A histidine sits among the greasy side chains of one helix in the ribosomal processing cysteine protease Prp from Tissierellia, the target of this 66-residue minibinder. Structures and changes in binding alike were predicted, and none was measured.

Target sequence: MIKIVAFRNKEHIGFEIKGHADYDDHGYDIVCAAVSILSHTIYRSLVVNLDLEDELDVEIKDGFMTLSLARRGKDVDLLFDTFIEGIRSLEEGYGDFIKLTLEEE

Starting binder: HRFDFEMDILKEEEVRELLKEIVKAFIEAFEKKYGDDSSDEVFKSFFKNLEEAFKEFMNRGFKFFF

A model of the two together, with the target as the first chain:
């Protein structure tokens, strides 16, 4: 199961992704692929288009990713909302393999 | 990796369908956040970045983090 925590408060916004989907021997990759592609798209948008690489707190390793910013704003919030809505869409189709938790302060 | 080859050959169409769900999620979030106030640069660049991320995973043999 992939477990995802999306968090935001007045100053910070981010997400943490842990685990592996065990969809089946042939299909678990499509769930893993979708999460990997979505999270990397958000990362690239923050780095390439918003030029925020030096402000990101990012850690990536096997079965684990965190990404956060000590910055809020219209475009930043859009990208993280996109991540959340993308994960919710996947959870609707693959809810036995993905769990989203929202942590707002 | 044997599973990586299987993913490249057999799963491309299924991954494309999941990418369509990601596109829908972006459009819905964009409309809620921006309404009539368009940010063409963020909108256009998101799709470019999605395409590049997809190409990277397909070309590198699916080294998934998850």
């Amino acid at each position: 199961m992939i477990k995802i925590v999306a968090f935001r408060n007045k100053e910070h916004i981010g997400f943490e992704i842990k685990g592996h989907a065990d969809y089946d021997d042939h299909g678990y990759d499509i769930v893993c692929a979708a999460v990997s592609i979505l999270s990397h798209t958000i990362y690239r948008s923050l780095v390439v288009n918003l030029d925020l690489e030096d402000e990101l707190d990012v850690e990536i390793k096997d079965g684990f990713m965190t990404l956060s910013l000590a910055r809020r704003g219209k475009d930043v919030d859009l990208l993280f909302d996109t991540f959340i809505e993308g994960i919710r869409s996947l959870e609707e189709g693959y809810g036995d393999f993905i769990k989203l938790t929202l942590e707002e302060e | 990796h044997r599973f990586d080859f299987e993913m490249d050959i057999l799963k491309e169409e299924e991954v494309r369908e999941l990418l369509k769900e990601i596109v829908k999620a972006f459009i819905e979030a964009f409309e809620k956040k921006y309404g009539d106030d368009s940010s063409d640069e963020v909108f256009k660049s998101f799709f470019k970045n999605l395409e590049e991320a997809f190409k990277e995973f397909m070309n590198r043999g699916f080294k998934f983090f998850f």

That histidine is the target's H40. The binder's second helix lay along the target's I37, H40 and T41, while its first ran from the target's I30 past E85 to L78. Each step was compared with the reference, the best design so far.

## Step 1: E14->R

The predicted change in binding for E14->R was a decrease. The binder's E14, on the first helix, had rested against the target's I30. The arginine variant could not be placed with confidence, leaving the cause unclear, and the starting design remained the reference.

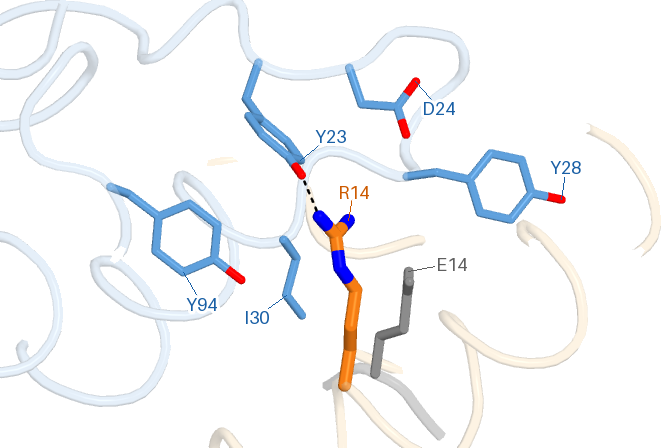
E14->R near the target's Y28, I30 and Y94, with the old side chain gray, the new one orange and target residues blue. Throughout, dashed lines are the polar contacts of just the one model drawn; the text counts only contacts that most of the models share.

## Step 2: A29->F

In this binder, A29->F was predicted to boost binding greatly. The small first-helix alanine had only grazed the target's L78, whereas phenylalanine lay against its D81 and E85. Acidic side chains have carbon stems, and the ring probably covered surface that alanine could not reach.

The binder also shifted. Its I22 gained the target's L90 and its F26 the target's L38 and G86, while its Y34 left the target's K74. Some of the benefit may have come from this reseating. The variant became the reference.

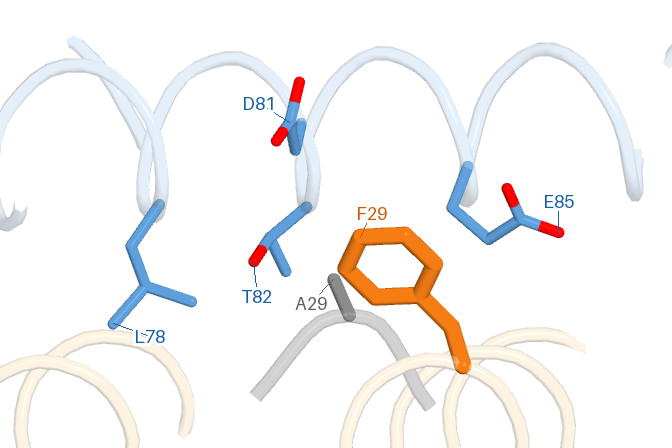
A29->F beside the target's L78, D81, T82 and E85.

## Step 3: V15->L/A25->R/F26->M

Given V15->L/A25->R/F26->M, binding was expected to improve. All three sit on the first helix. Leucine kept valine's contacts with the target's I30 and A33 and added A34 and I37. Alanine had scarcely reached the target's E85 and S89, but arginine lay against S89 and formed salt bridges with E85 and E92. Methionine kept phenylalanine's contacts with the target's T82 and G86, giving up L38 and E85.

Fuller hydrophobic packing and complementary charge are both plausible reasons, though no mutation was tested alone. All three passed into the new reference.

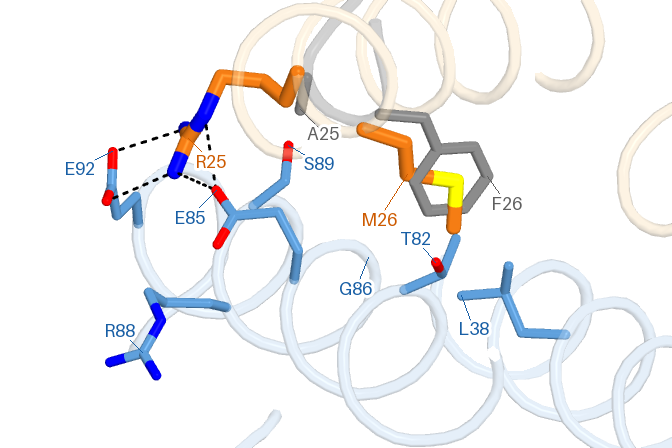
F26->M and A25->R with the target's L38, T82, E85, G86, S89 and E92.

## Step 4: K11->E

The predicted change for K11->E was negligible. On the first helix, lysine had leaned on the target's Y28. Glutamate instead touched the target's I30 and hydrogen-bonded to its H26, but came close to its D29. Repulsion between the acids may have offset the new bond, and the reference stayed.

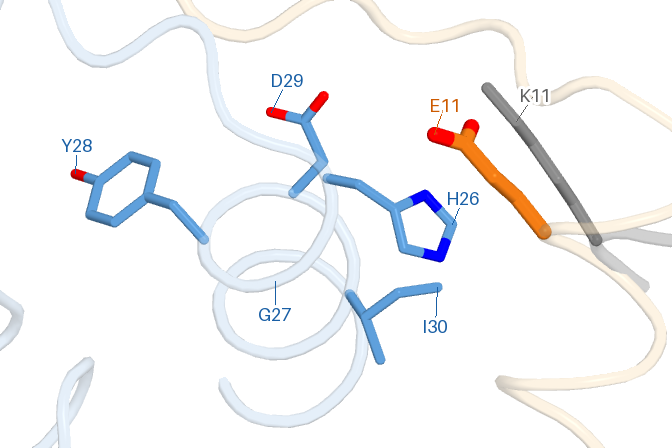
K11->E by the target's H26, Y28, D29 and I30.

## Step 5: F5->R/S39->Q/F62->M

In this binder, F5->R/S39->Q/F62->M left predicted binding about the same. Binder positions 5 and 39 made no lasting contact before or after. In the binder's tail, methionine kept phenylalanine's contacts with the target's I37 and H40 but lost S36, suggesting that a flexible hydrophobic chain could replace the ring. None was kept.

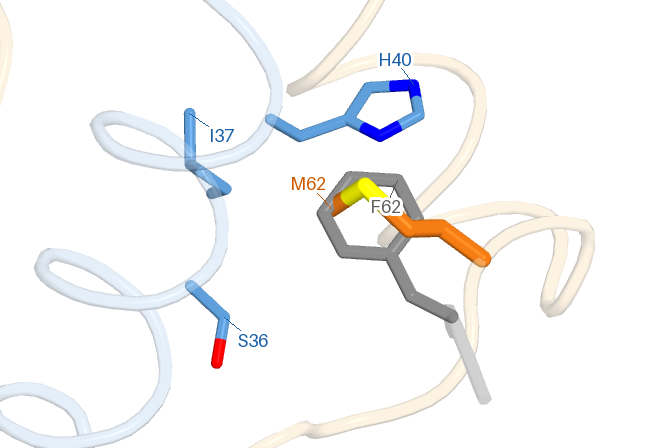
F62->M against the target's S36, I37 and H40.

## Step 6: E31->I/L50->M/F64->I

Given E31->I/L50->M/F64->I, the expected binding was essentially unaltered. Binder position 31 stayed clear of the target, and position 64 only brushed it with either side chain. On the second helix, methionine added the target's L38 to leucine's contact with T41. The set was not adopted.

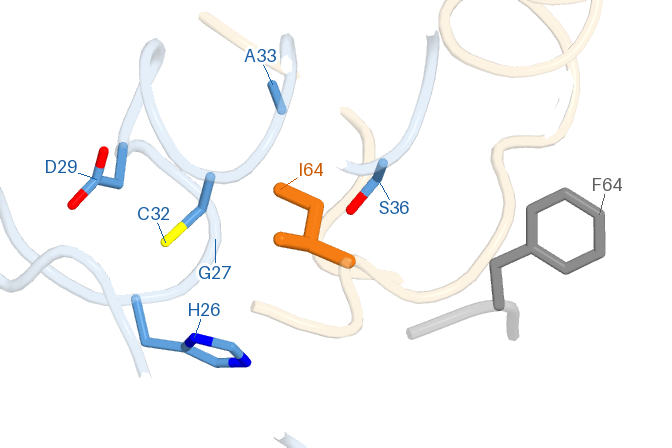
F64->I near the target's C32, A33 and S36, with the old binder laid onto the new pose.

## Step 7: Y34->G/L50->M/F65->I

For Y34->G/L50->M/F65->I, no appreciable change in binding was predicted. Glycine gave up tyrosine's packing on the target's L78 and its hydrogen bond to D81. Methionine again reached the target's L38. In the tail, isoleucine traded the target's M65 for I60, with backbone hydrogen bonds to the target's S36 and G63. Either the tyrosine mattered little or other contacts made up for it. The reference held.

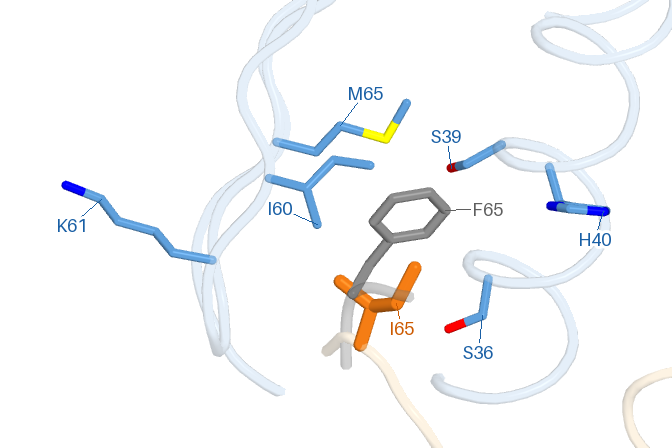
F65->I among the target's S36, I60 and M65.

## Step 8: K11->E/L50->D/F65->W

In this binder, K11->E/L50->D/F65->W was predicted to reduce binding sharply. The old side chains had touched the target's Y28, T41 and M65 respectively, and the variant had no reliable placement.

Since K11->E alone had been tolerated, suspicion falls on the other two. Aspartate would put a charge where leucine had packed, which is costly if water is shut out, and tryptophan may have been too bulky. Their effects were not separated, and the set was discarded.

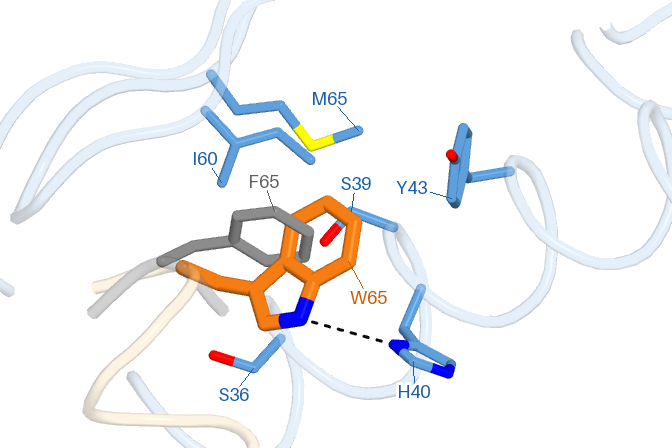
F65->W near the target's H40, Y43, I60 and M65.

## Step 9: F65->I

Given F65->I alone, binding was expected to stay much the same. The residue again moved from the target's M65 to I60 and made a backbone hydrogen bond with G63. This appeared to be an even exchange, and phenylalanine stayed.

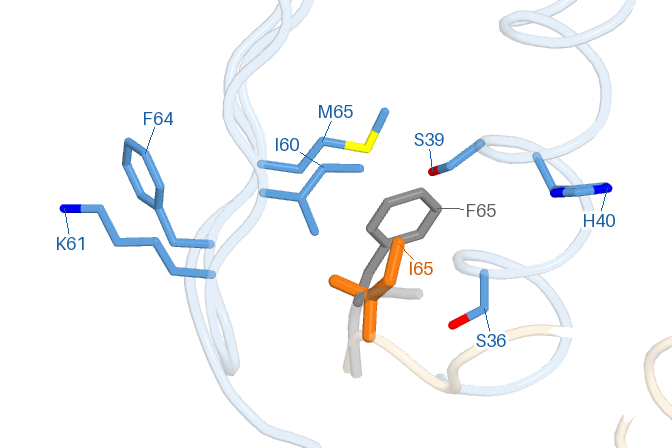
F65->I beside the target's I60, K61 and M65.

## Step 10: L18->Y/V42->W/N49->P

The predicted change for L18->Y/V42->W/N49->P was a large decrease. The binder's L18 had nestled against the target's I30, L90 and Y94, and its V42 against D75, L78 and L79. The binder's N49 had touched the target's R44 and hydrogen-bonded to the target's S45 and N49.

No dependable pose emerged. Larger rings could have crowded the first two sites, while proline would remove the side-chain hydrogen bonds and could distort the second helix. Any of these might be responsible, and none was carried forward.

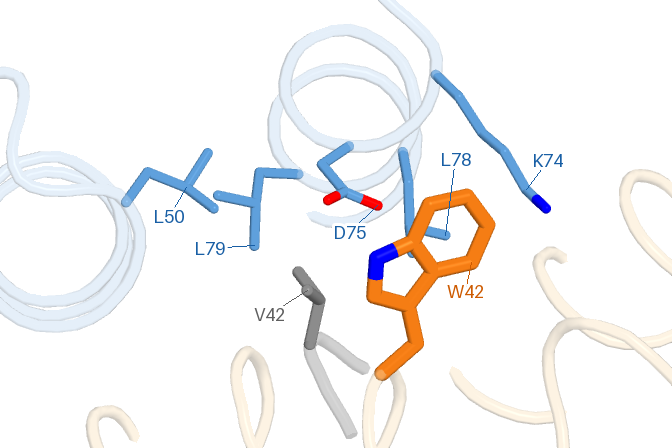
V42->W by the target's D75, L78 and L79, with the variant laid onto the earlier design's pose.

## Step 11: V42->L

In this binder, V42->L did not noticeably alter computed binding. Leucine kept valine's contacts with the target's D75, L78 and L79 and added the target's L50. There seemed to be room for another carbon but little reward, so valine remained.

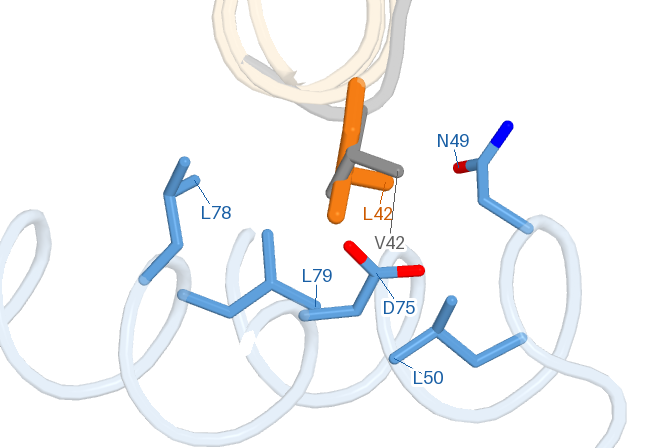
V42->L against the target's L50, D75, L78 and L79.

## Step 12: S39->Q

Given S39->Q, much the same binding was expected. Neither residue, in the loop between the binder's helices, made steady contact with the target. The reference was retained.

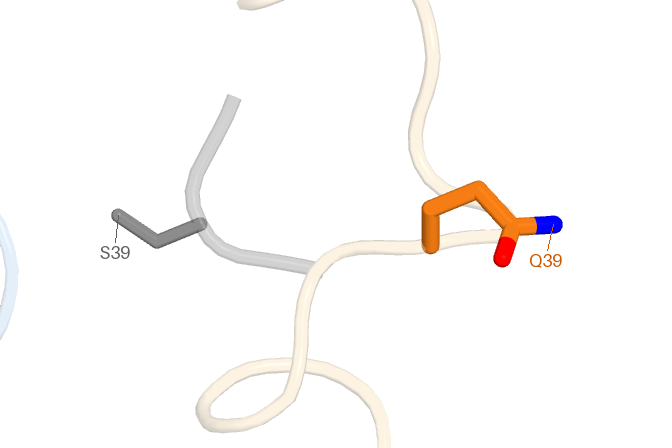
S39->Q with the old binder laid onto the new pose and no target residue close enough to draw.

## Step 13: I22->L/V42->L/F65->I

The predicted change for I22->L/V42->L/F65->I was minimal. Binder position 22 moved from the target's G86 to S89 and L90, position 42 gained the target's L50 but lost L78, and position 65 left the target's M65 for glancing contacts. These hydrophobic swaps seemed merely to redistribute the packing and were not kept.

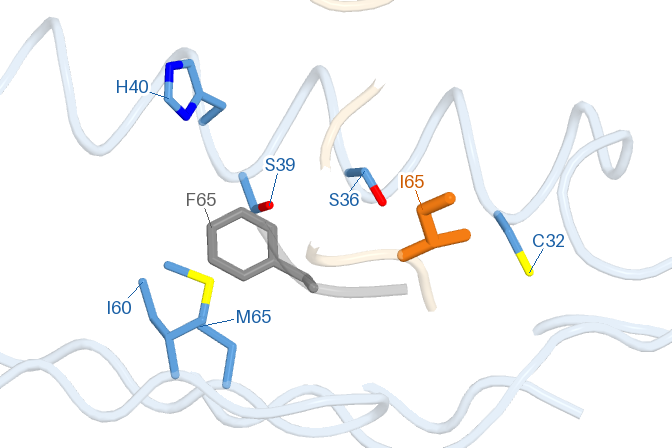
F65->I near the target's S36, H40, I60 and M65.

## Step 14: L50->M

In this binder, L50->M alone left modelled binding roughly level. Methionine once more added the target's L38 to T41, but leucine apparently filled the space well enough, and it stayed.

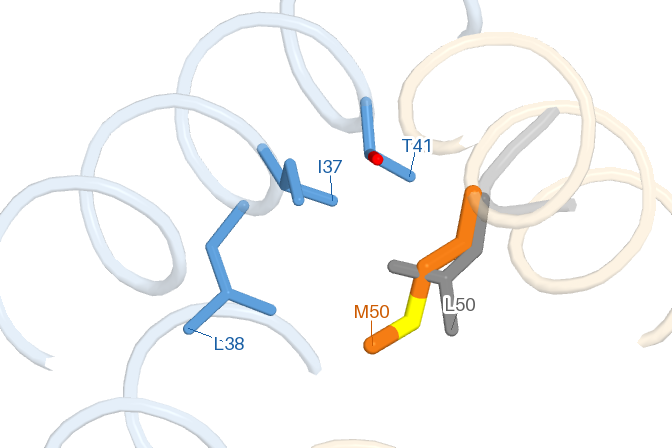
L50->M beside the target's I37, L38 and T41.

## Step 15: F65->S

Given F65->S, binding was expected to be little altered. Serine lost the target's M65 and only skimmed S36, while the binder's neighboring F64 and F66 both picked up that methionine. The tail may have rearranged to compensate. The reference stood.

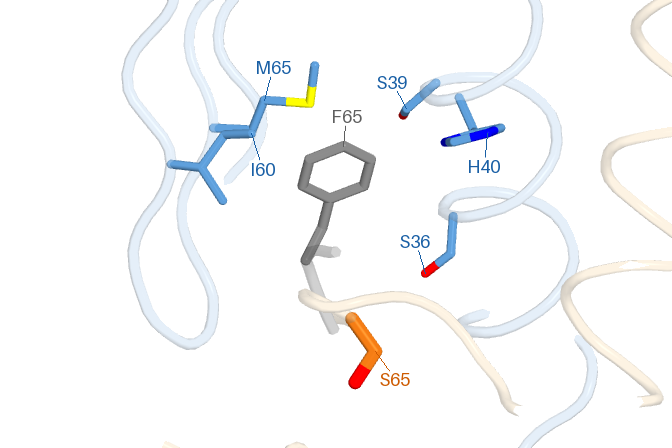
F65->S near the target's S36 and M65.

## Step 16: F29->H

For F29->H, the prediction was no real change in binding. Histidine still lay on the target's E85 and now hydrogen-bonded to both D81 and E85. A polar ring therefore seemed to suit this acidic patch about as well as a greasy one. Phenylalanine was retained.

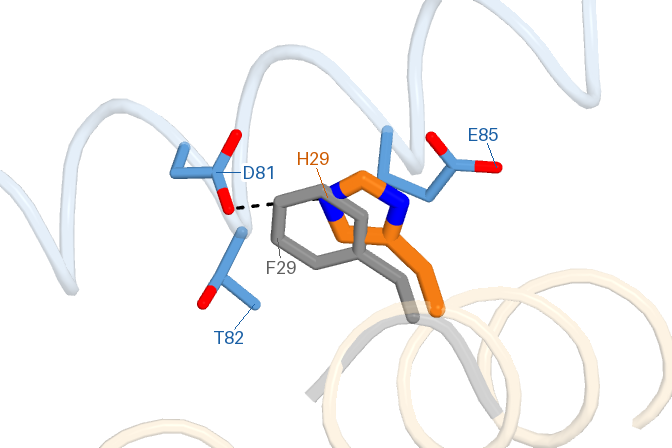
F29->H with the target's D81, T82 and E85.

## Step 17: F65->V

In this binder, F65->V had little effect on predicted binding. Valine settled on the target's S36, and the binder's F66 took over contact with the target's M65, perhaps covering the loss. The mutation was dropped.

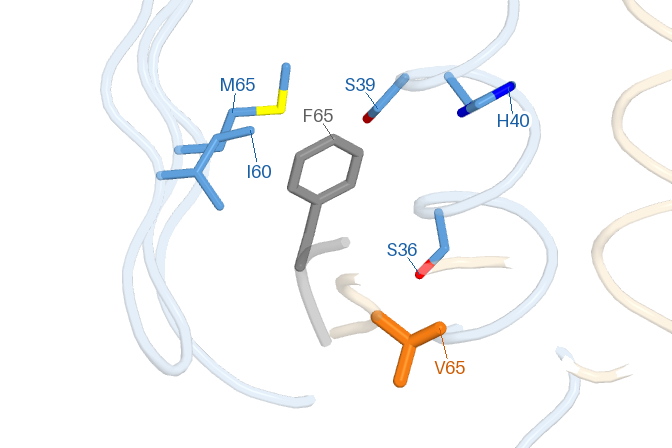
F65->V by the target's S36, H40 and M65.

## Step 18: F54->I

Given F54->I, comparable binding was expected. On the second helix, isoleucine packed against the target's I37, which phenylalanine had hardly reached. That closer fit brought no evident benefit, and the reference was unchanged.

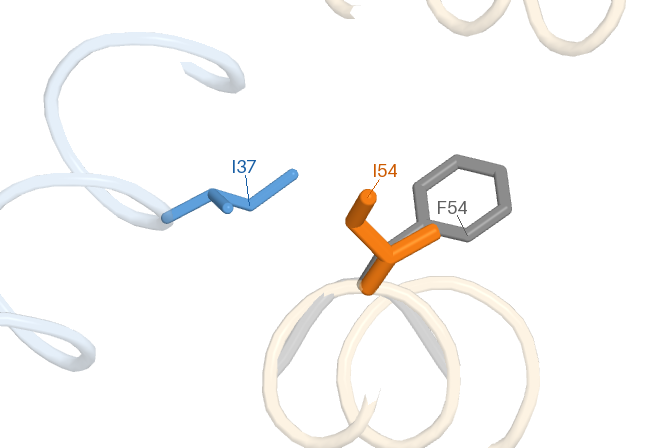
F54->I next to the target's I37.

## Step 19: F65->L

The predicted change for F65->L was again negligible. Leucine exchanged packing on the target's M65 for a backbone hydrogen bond with G63, and the binder's F66 again stepped in. The reference stayed.

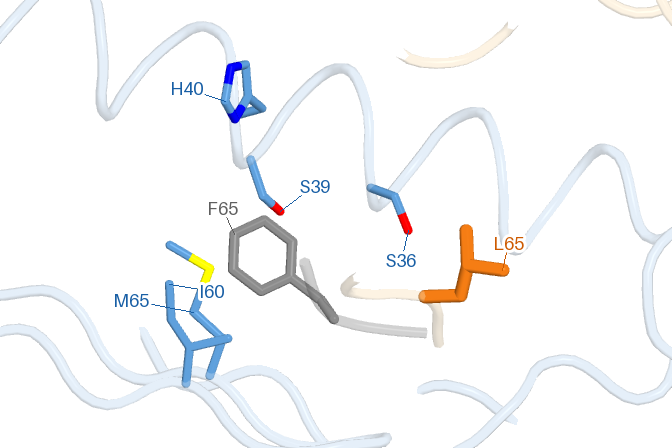
F65->L near the target's S36, I60 and M65.

## What the target wants

The best design was the reference from step 3, carrying V15->L/A25->R/F26->M/A29->F. It had a confidently modelled interface and was predicted to bind far better than the start.

Final binder: HRFDFEMDILKEEELRELLKEIVKRMIEFFEKKYGDDSSDEVFKSFFKNLEEAFKEFMNRGFKFFF

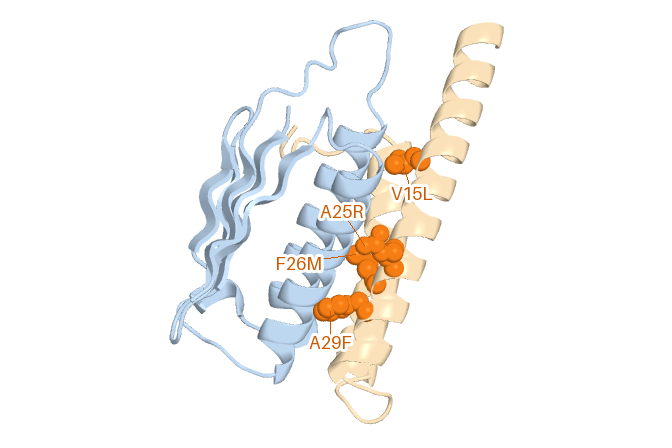
The final complex, with the target pale blue, the binder pale orange and side chains that differ from the start as orange spheres.

The predictions favored a first helix that covered the target's acidic patch. The clearest gain came from a ring at binder position 29, over the target's D81 and E85, where phenylalanine and histidine served similarly. Arginine at 25, paired with the target's E85 and E92, was favored as part of a set with leucine at 15 and methionine at 26.

Hydrophobic side chains carried much of the remaining interface: the binder's L15, L18 and F57 around the target's I30 and I37, and its V42, F46 and L50 around the target's T41 and L79. Conservative swaps at binder positions 22, 42, 50, 54 and 62 brought no predicted gain, and position 65 accepted serine as well as aliphatic residues.

The predictions disfavored arginine at binder position 14. They also argued, on evidence from combined mutations only, against a charge at packed position 50, larger rings at 18, 42 and 65, and proline within the second helix.